Scientist: The target is a single-stranded DNA-binding protein from Alphaproteobacteria: MTNIVVLVGNVGADPIARMTQGGTSITSLSVATSRRFKNSSGETTEQTEWHRITCFNGLGKICADYVRKGMKVSVQGRLHYTKWTDQDGTDRYGVEIYADEVNFLTKAPQAQEEAPAETKAPAKGRGKKAPVEQDLELADDIPF

The starting design is a 63-residue minibinder: QYYFTPEGFFDMMIAFNRLYEIVMKLLESEEEKKIVDEYFEKAENYMWYEFYKAQEEQQRLNQ

Predicted complex (target, then binder):
């Protein structure tokens, strides 16, 4: 069984990171893709679509540390459909992409060589505290 | 409106996440934290749903 999405696009905002009660790191990215085509009048038109990307655990921490608005990234992941019931009792549906890999194709303008000196320094202090509880993060980045 | 543009939507999402962090620091009960976490997730799904609706309408108007 196969569920694979691959996209390349530009990051629209700095990542939004949080940690769940169970210690799972979650980082949300927004990535834009665009395509050009000619409309019926022969004019070149550009259509942009925004993708909701969710990165868990180790990948999430890396993305929170390094991804910034304006970067070009490649994302490989899988579709995840969401469903929730609103306060009127109506079922609502959404979609997001659970990332399995994110590659940084260009750095945010400026700066870049080594990020901060390199390192993922913040990840050291924070990642060590949250994720060590079960090492499941190494095995469960792709829980198929 | 600005909050239905991508830039405005992302500004709103960033602000909402900062509010979440503040609220979670103020809570002491693990059960209250779980409840707030669930409401935050629902609200986030709604904000994306409304954003996608606005983008779809914008595409329709551009035809």

How does it sit?

Colleague: Two helices lie across the target's strands. On the first, Phe10 rests against target Gly12, Ala13, Ser30 and Trp50, Ile14 and Asn17 meet target Ile16, and Tyr20 meets target Arg18. On the second, Asp37 forms a salt bridge with that arginine, while aromatic residues farther along reach target Trp50, Arg52, Trp84 and Arg92. All structures and effects on binding here are computed, not measured.

Scientist: Is predicted binding worse or better with glutamate in place of the binder's Phe10?

Colleague: Far worse. The binder no longer has a reliable modelled position. A charged group probably cannot replace a ring nestled against target Ala13 and Trp50.

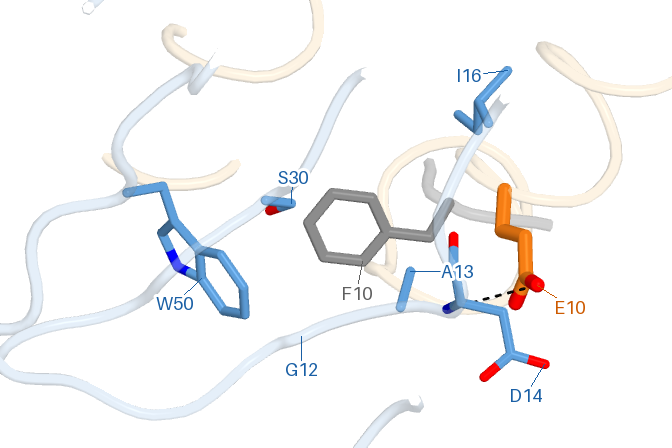
Glutamate in place of Phe10, with the old side chain gray, the new one orange, and target residues, including Ala13 and Trp50, blue. Only one of the repeated predictions is pictured each time, with dashes for its possible hydrogen bonds; the discussion ignores those that don't recur across predictions.

Scientist: Is a variant with isoleucine in place of Glu30 expected to bind more strongly or weakly?

Colleague: Neither, so the starting design remains the incumbent, our best so far. Either side chain only grazes target Gln21 from the second helix.

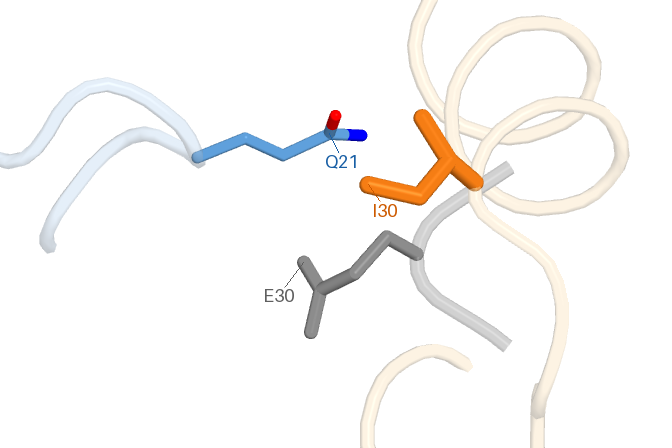
Isoleucine in place of Glu30, beside target Gln21.

Scientist: How does valine in place of Glu44, with glutamate in place of Gln55, stack up?

Colleague: Ahead in the predictions, so both swaps carry forward. These second-helix positions remain marginal, with Val44 skimming target Arg52 and Glu55 skimming target Thr48 and Trp50. Elsewhere, binder Tyr20 and Asp37 gain hydrogen bonds to the backbone of target Met19 and Gln21, respectively. Better seating may explain the gain, but neither swap can be credited alone.

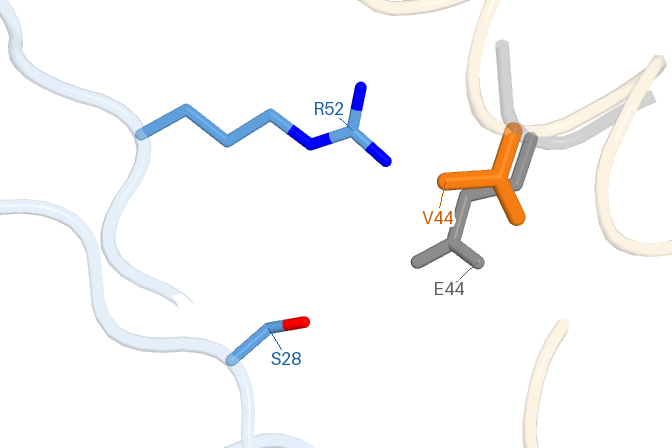
Valine in place of Glu44, with target Ser28 and Arg52.

Scientist: Consider glutamate in place of Tyr52 and arginine in place of Gln63. Do they raise, lower or preserve predicted binding?

Colleague: They lower it. Binder Tyr52 hydrogen-bonds to the backbone of target Trp50 and Arg52, whereas glutamate merely brushes target Val95. The terminal arginine adds just a faint touch on target Gln47, and binder Tyr20 and Glu30 lose hydrogen bonds. Removing the tyrosine is the likelier cause.

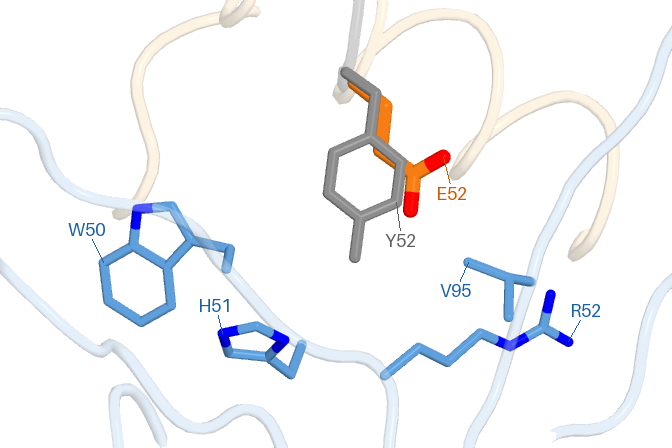
Glutamate in place of Tyr52, near target Trp50, Arg52 and Val95.

Scientist: Should glutamate in place of Tyr46 be avoided?

Colleague: No, it boosts predicted binding and joins the incumbent. Where the second-helix tyrosine leans on target Trp84, glutamate hydrogen-bonds to it and forms a salt bridge with target Arg92. These polar contacts seem to outweigh the nearby negative charge of target Asp86.

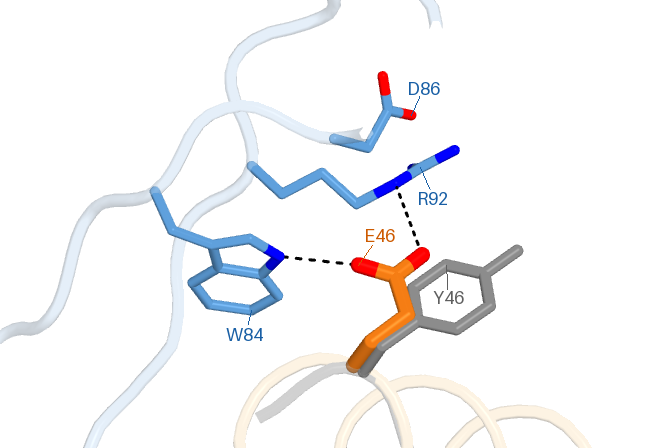
Glutamate in place of Tyr46, with the old binder overlaid on the new pose near target Trp84, Asp86 and Arg92.

Scientist: Frankly, is threonine in place of Phe10 bad news?

Colleague: Yes, predicted binding suffers greatly. Threonine keeps target Ala13 but loses the ring's other partners, and binder Ile14 and Asn17 come away from target Ile16. New contacts elsewhere do not compensate, suggesting that this spot needs a larger side chain.

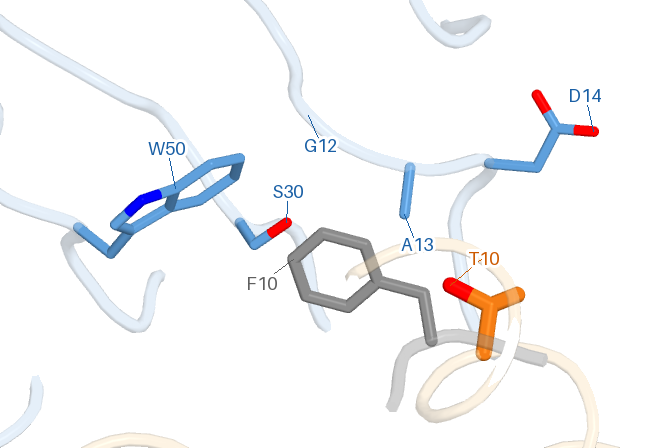
Threonine in place of Phe10, with target Gly12, Ala13, Ser30 and Trp50.

Scientist: Is binding worse or better with methionine in place of Phe10 and tryptophan in place of Phe40?

Colleague: It is predicted to be much worse. Methionine reaches target Ala13 and Ser30 but misses Gly12 and Trp50. The tryptophan keeps the second helix against target Arg18, though binder Tyr20 loses its hydrogen bond there. Hydrophobicity alone may not suffice at position 10, but either swap could contribute.

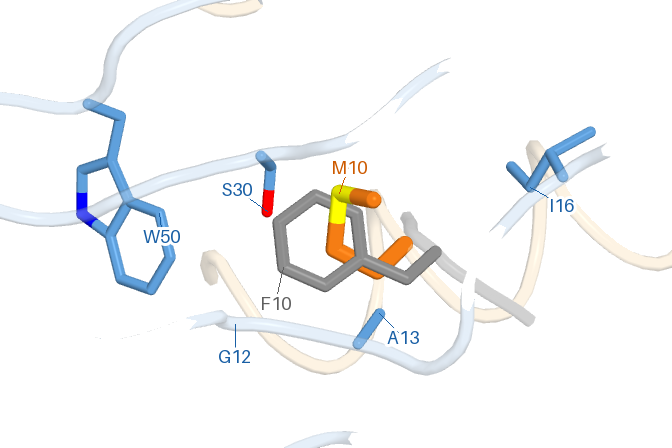
Methionine in place of Phe10, with target Ala13, Ser30 and Trp50.

Scientist: Does methionine in place of Glu30, with glutamate in place of Tyr49, make a stronger or weaker binder?

Colleague: Weaker, as modelled. Methionine gives up the hydrogen bond that Glu30 now makes to target Gln21. Glu49 stays against target Trp84 and Arg92, trading tyrosine's hydrogen bond to the arginine for a salt bridge. Binder Lys53 also ends up near that arginine, so repulsion may offset the new attraction.

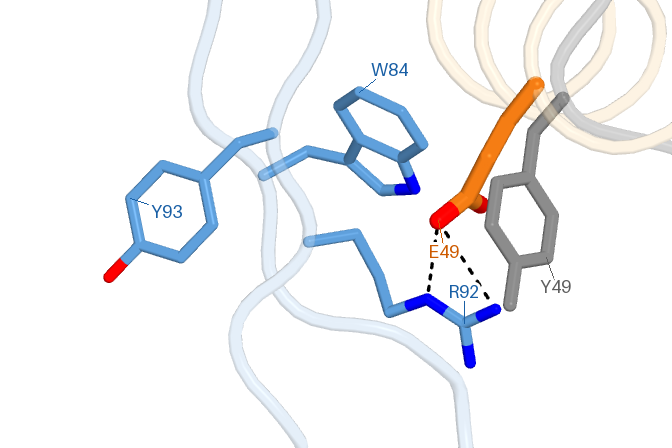
Glutamate in place of Tyr49, with target Trp84, Arg92 and Tyr93.

Scientist: How does arginine in place of Asn17, with phenylalanine in place of Tyr20, compare with the incumbent?

Colleague: Far behind on predicted binding. Arg17 preserves the asparagine's contacts and adds target Arg18. Phe20, however, has no lasting contact, whereas tyrosine lies against target Arg18 and hydrogen-bonds to it and to the target's Met19 backbone. That points to the missing hydroxyl, without clearing the other swap.

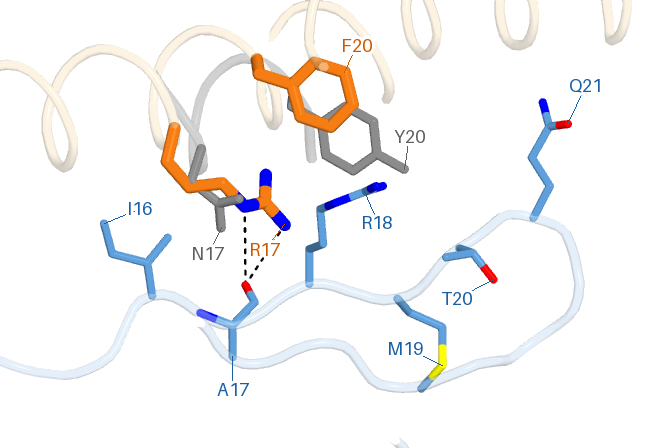
Arginine in place of Asn17 and phenylalanine in place of Tyr20, along target Ile16 through Gln21.

Scientist: Take glutamine in place of Met13 and tyrosine in place of Phe40. Does binding rise, fall or hold?

Colleague: It is predicted to rise, making this variant the incumbent. On the first helix, Gln13 grazes target Ile16 as methionine does, and also target Ser30. Tyr40 keeps a ring against target Arg18. Such similar contacts do not explain the gain.

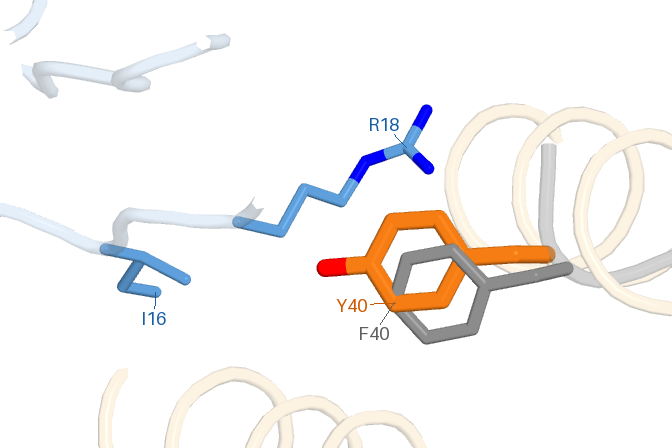
Tyrosine in place of Phe40, with target Ile16 and Arg18.

Scientist: Should we avoid proline in place of both Glu21 and Glu55?

Colleague: Yes, computed binding drops sharply. The glutamates' faint contacts with target Ala17 and Trp50 vanish, as do binder Tyr20's hydrogen bonds. Proline lacks the backbone hydrogen that helices rely on, so putting it in each helix probably distorts the scaffold.

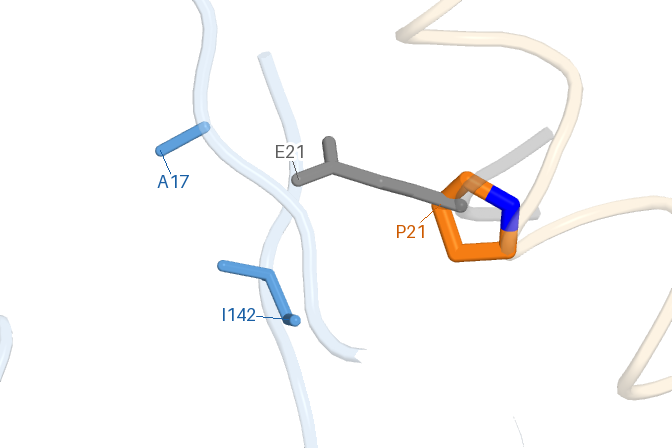
Proline in place of Glu21, with target Ala17 and Ile142.

Scientist: Is leucine in place of both Glu21 and Asp37 bad news?

Colleague: Yes, predicted binding suffers badly, and the binder shifts. Position 21 stays peripheral. Leu37 touches target Gln21 but cannot reproduce aspartate's hydrogen bond to that residue's backbone or its salt bridge with target Arg18. Losing this polar anchor is the probable cause.

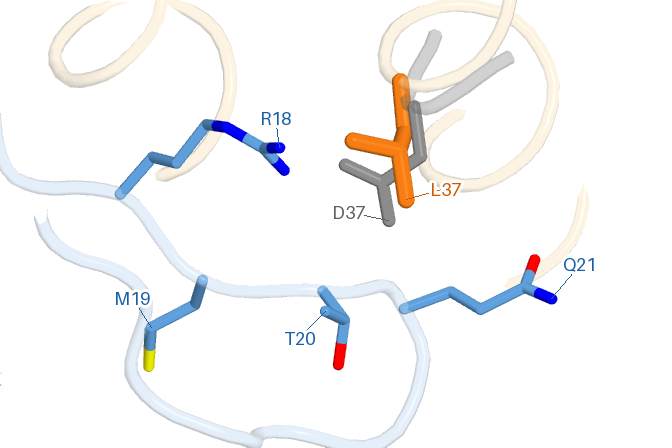
Leucine in place of Asp37, beside target Arg18 through Gln21.

Scientist: Is binding better or worse with alanine in place of Phe10 and leucine in place of Tyr20?

Colleague: Far worse, by prediction. Alanine only skims target Ala13 and Ile16, leaving the ring's patch largely uncovered. Leucine still meets target Arg18 but offers none of tyrosine's hydrogen bonds. Both losses plausibly matter.

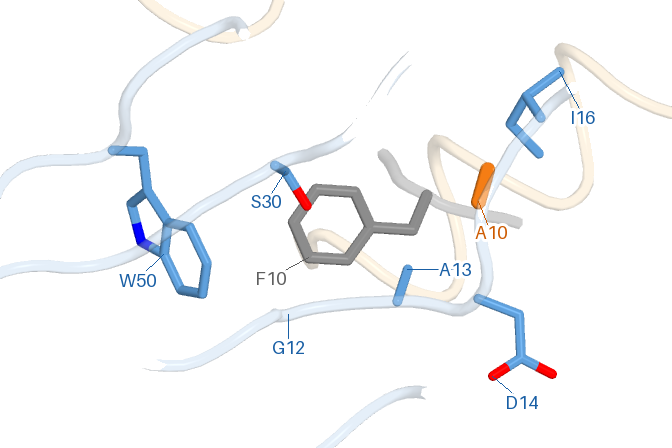
Alanine in place of Phe10, with target Ala13, Ile16, Ser30 and Trp50.

Scientist: Is the variant with methionine in place of Glu55 stronger or weaker than the incumbent?

Colleague: About on par in predicted binding, and it is not kept. Both side chains scarcely reach target Trp50, so the charge here seems to matter little.

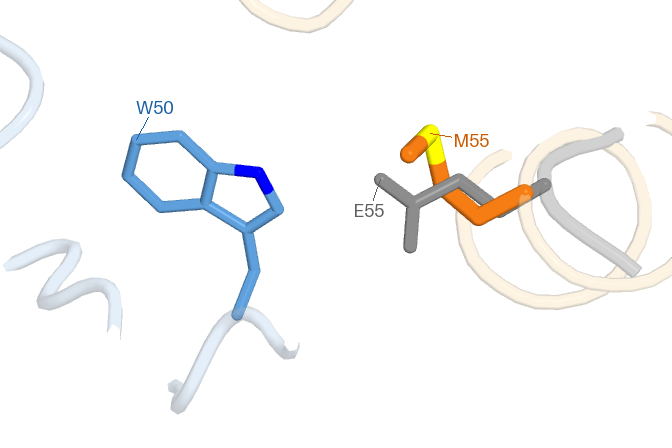
Methionine in place of Glu55, beside target Trp50.

Scientist: How does aspartate in place of both Glu21 and Glu46 stack up?

Colleague: Roughly level in the predictions, so the incumbent stands. Position 21 loses only a glancing contact with target Ala17. Asp46 rests against target Trp84 and retains the hydrogen bond to it, suggesting that a shorter acid serves as well.

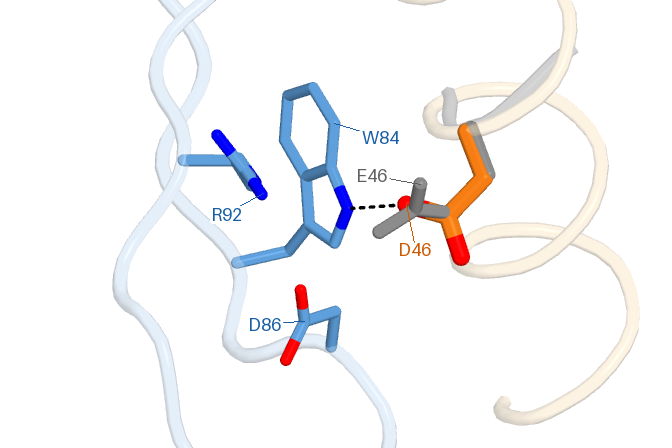
Aspartate in place of Glu46, with target Trp84, Asp86 and Arg92.

Scientist: Consider aspartate in place of Phe10 and alanine in place of Lys42. Do they raise, lower or preserve binding?

Colleague: They lower predicted binding steeply. On the second helix, Lys42 has only light contacts with target Trp84 and Thr85 to lose. Asp10 retains just target Ala13, so a small charged group on that largely nonpolar patch is the main suspect.

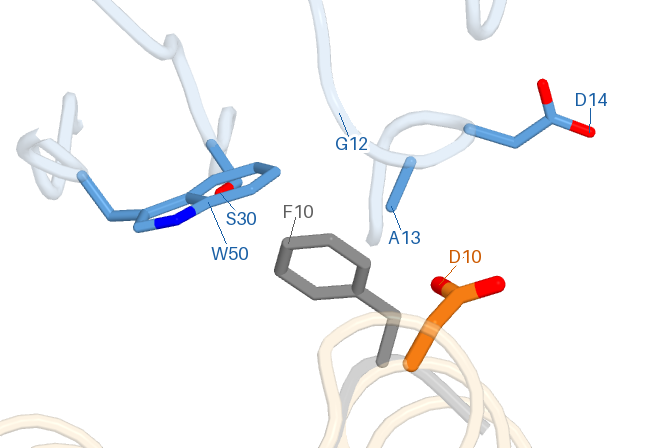
Aspartate in place of Phe10, with target Ala13, Asp14, Ser30 and Trp50.

Scientist: Should aspartate in place of Tyr20, with leucine in place of Glu30, be avoided?

Colleague: Yes, expected binding plunges, and the variant cannot be placed with any certainty. Aspartate is probably too short to span target Arg18 and Met19 as tyrosine does, and leucine's side chain cannot hydrogen-bond to target Gln21.

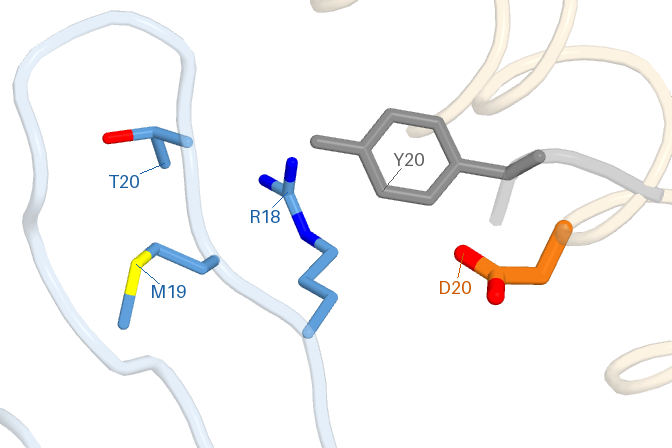
Aspartate in place of Tyr20, with the variant overlaid on the earlier pose near target Arg18, Met19 and Thr20.

Scientist: Plainly, is tyrosine in place of Glu21, with isoleucine in place of Phe51, bad news?

Colleague: Yes, modelled binding suffers heavily. Tyr21 gains contact with target Arg18 and a hydrogen bond to the target's Met19 backbone, but binder Tyr20 loses its own bond to that backbone. Ile51 hardly reaches target Trp50, where phenylalanine sits snugly. The tyrosines may compete while the second helix loses a useful ring.

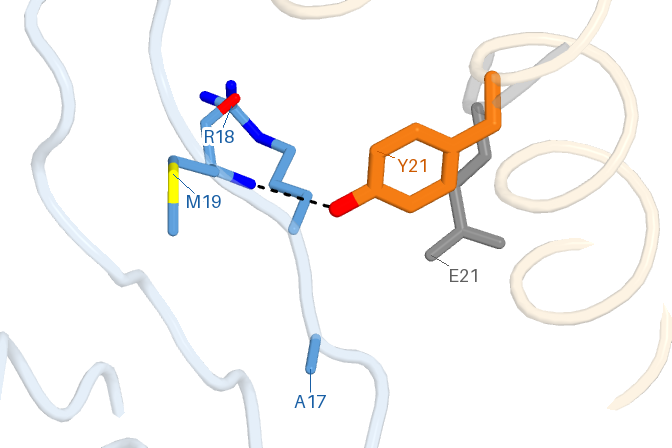
Tyrosine in place of Glu21, with target Ala17, Arg18 and Met19.

Scientist: Which design comes out best overall?

Colleague: The one carrying Gln13, Tyr40, Val44, Glu46 and Glu55. Its interface is confidently modelled, and it is predicted to bind far better than the start: QYYFTPEGFFDMQIAFNRLYEIVMKLLESEEEKKIVDEYYEKAVNEMWYEFYKAEEEQQRLNQ

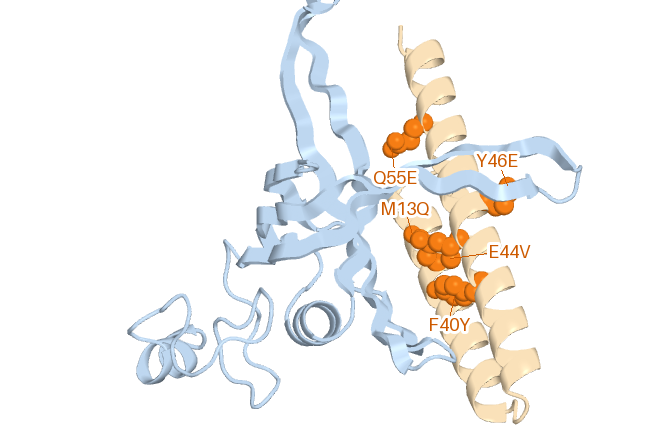
The final complex, with the target pale blue, the binder pale orange, and side chains that differ from the start as orange spheres.

Scientist: So what does this target want from a binder?

Colleague: The predictions favor phenylalanine at binder position 10, covering target Gly12, Ala13, Ser30 and Trp50. Around target Arg18 and the neighboring backbone, they favor tyrosine's ring and hydroxyl at binder position 20 and aspartate's charge at 37. Every variant replacing one of these fares far worse, though only position 10 is changed alone.

Along the second helix, they favor an acid at 46 to hydrogen-bond with target Trp84. Its salt bridge to target Arg92 is absent from the final model, so the hydrogen bond looks more dependable. Paired swaps also suggest keeping a ring at 40, with tyrosine in the best design, and keeping binder Tyr49, Phe51 and Tyr52 against the target's Trp84, Arg92 and Trp50.

Binder positions 21, 30 and 55 tolerate some changes. The things to avoid, on these predictions, are prolines within the helices, smaller or charged replacements for Phe10, and nonpolar swaps that erase the hydrogen bonds and salt bridge around target Arg18.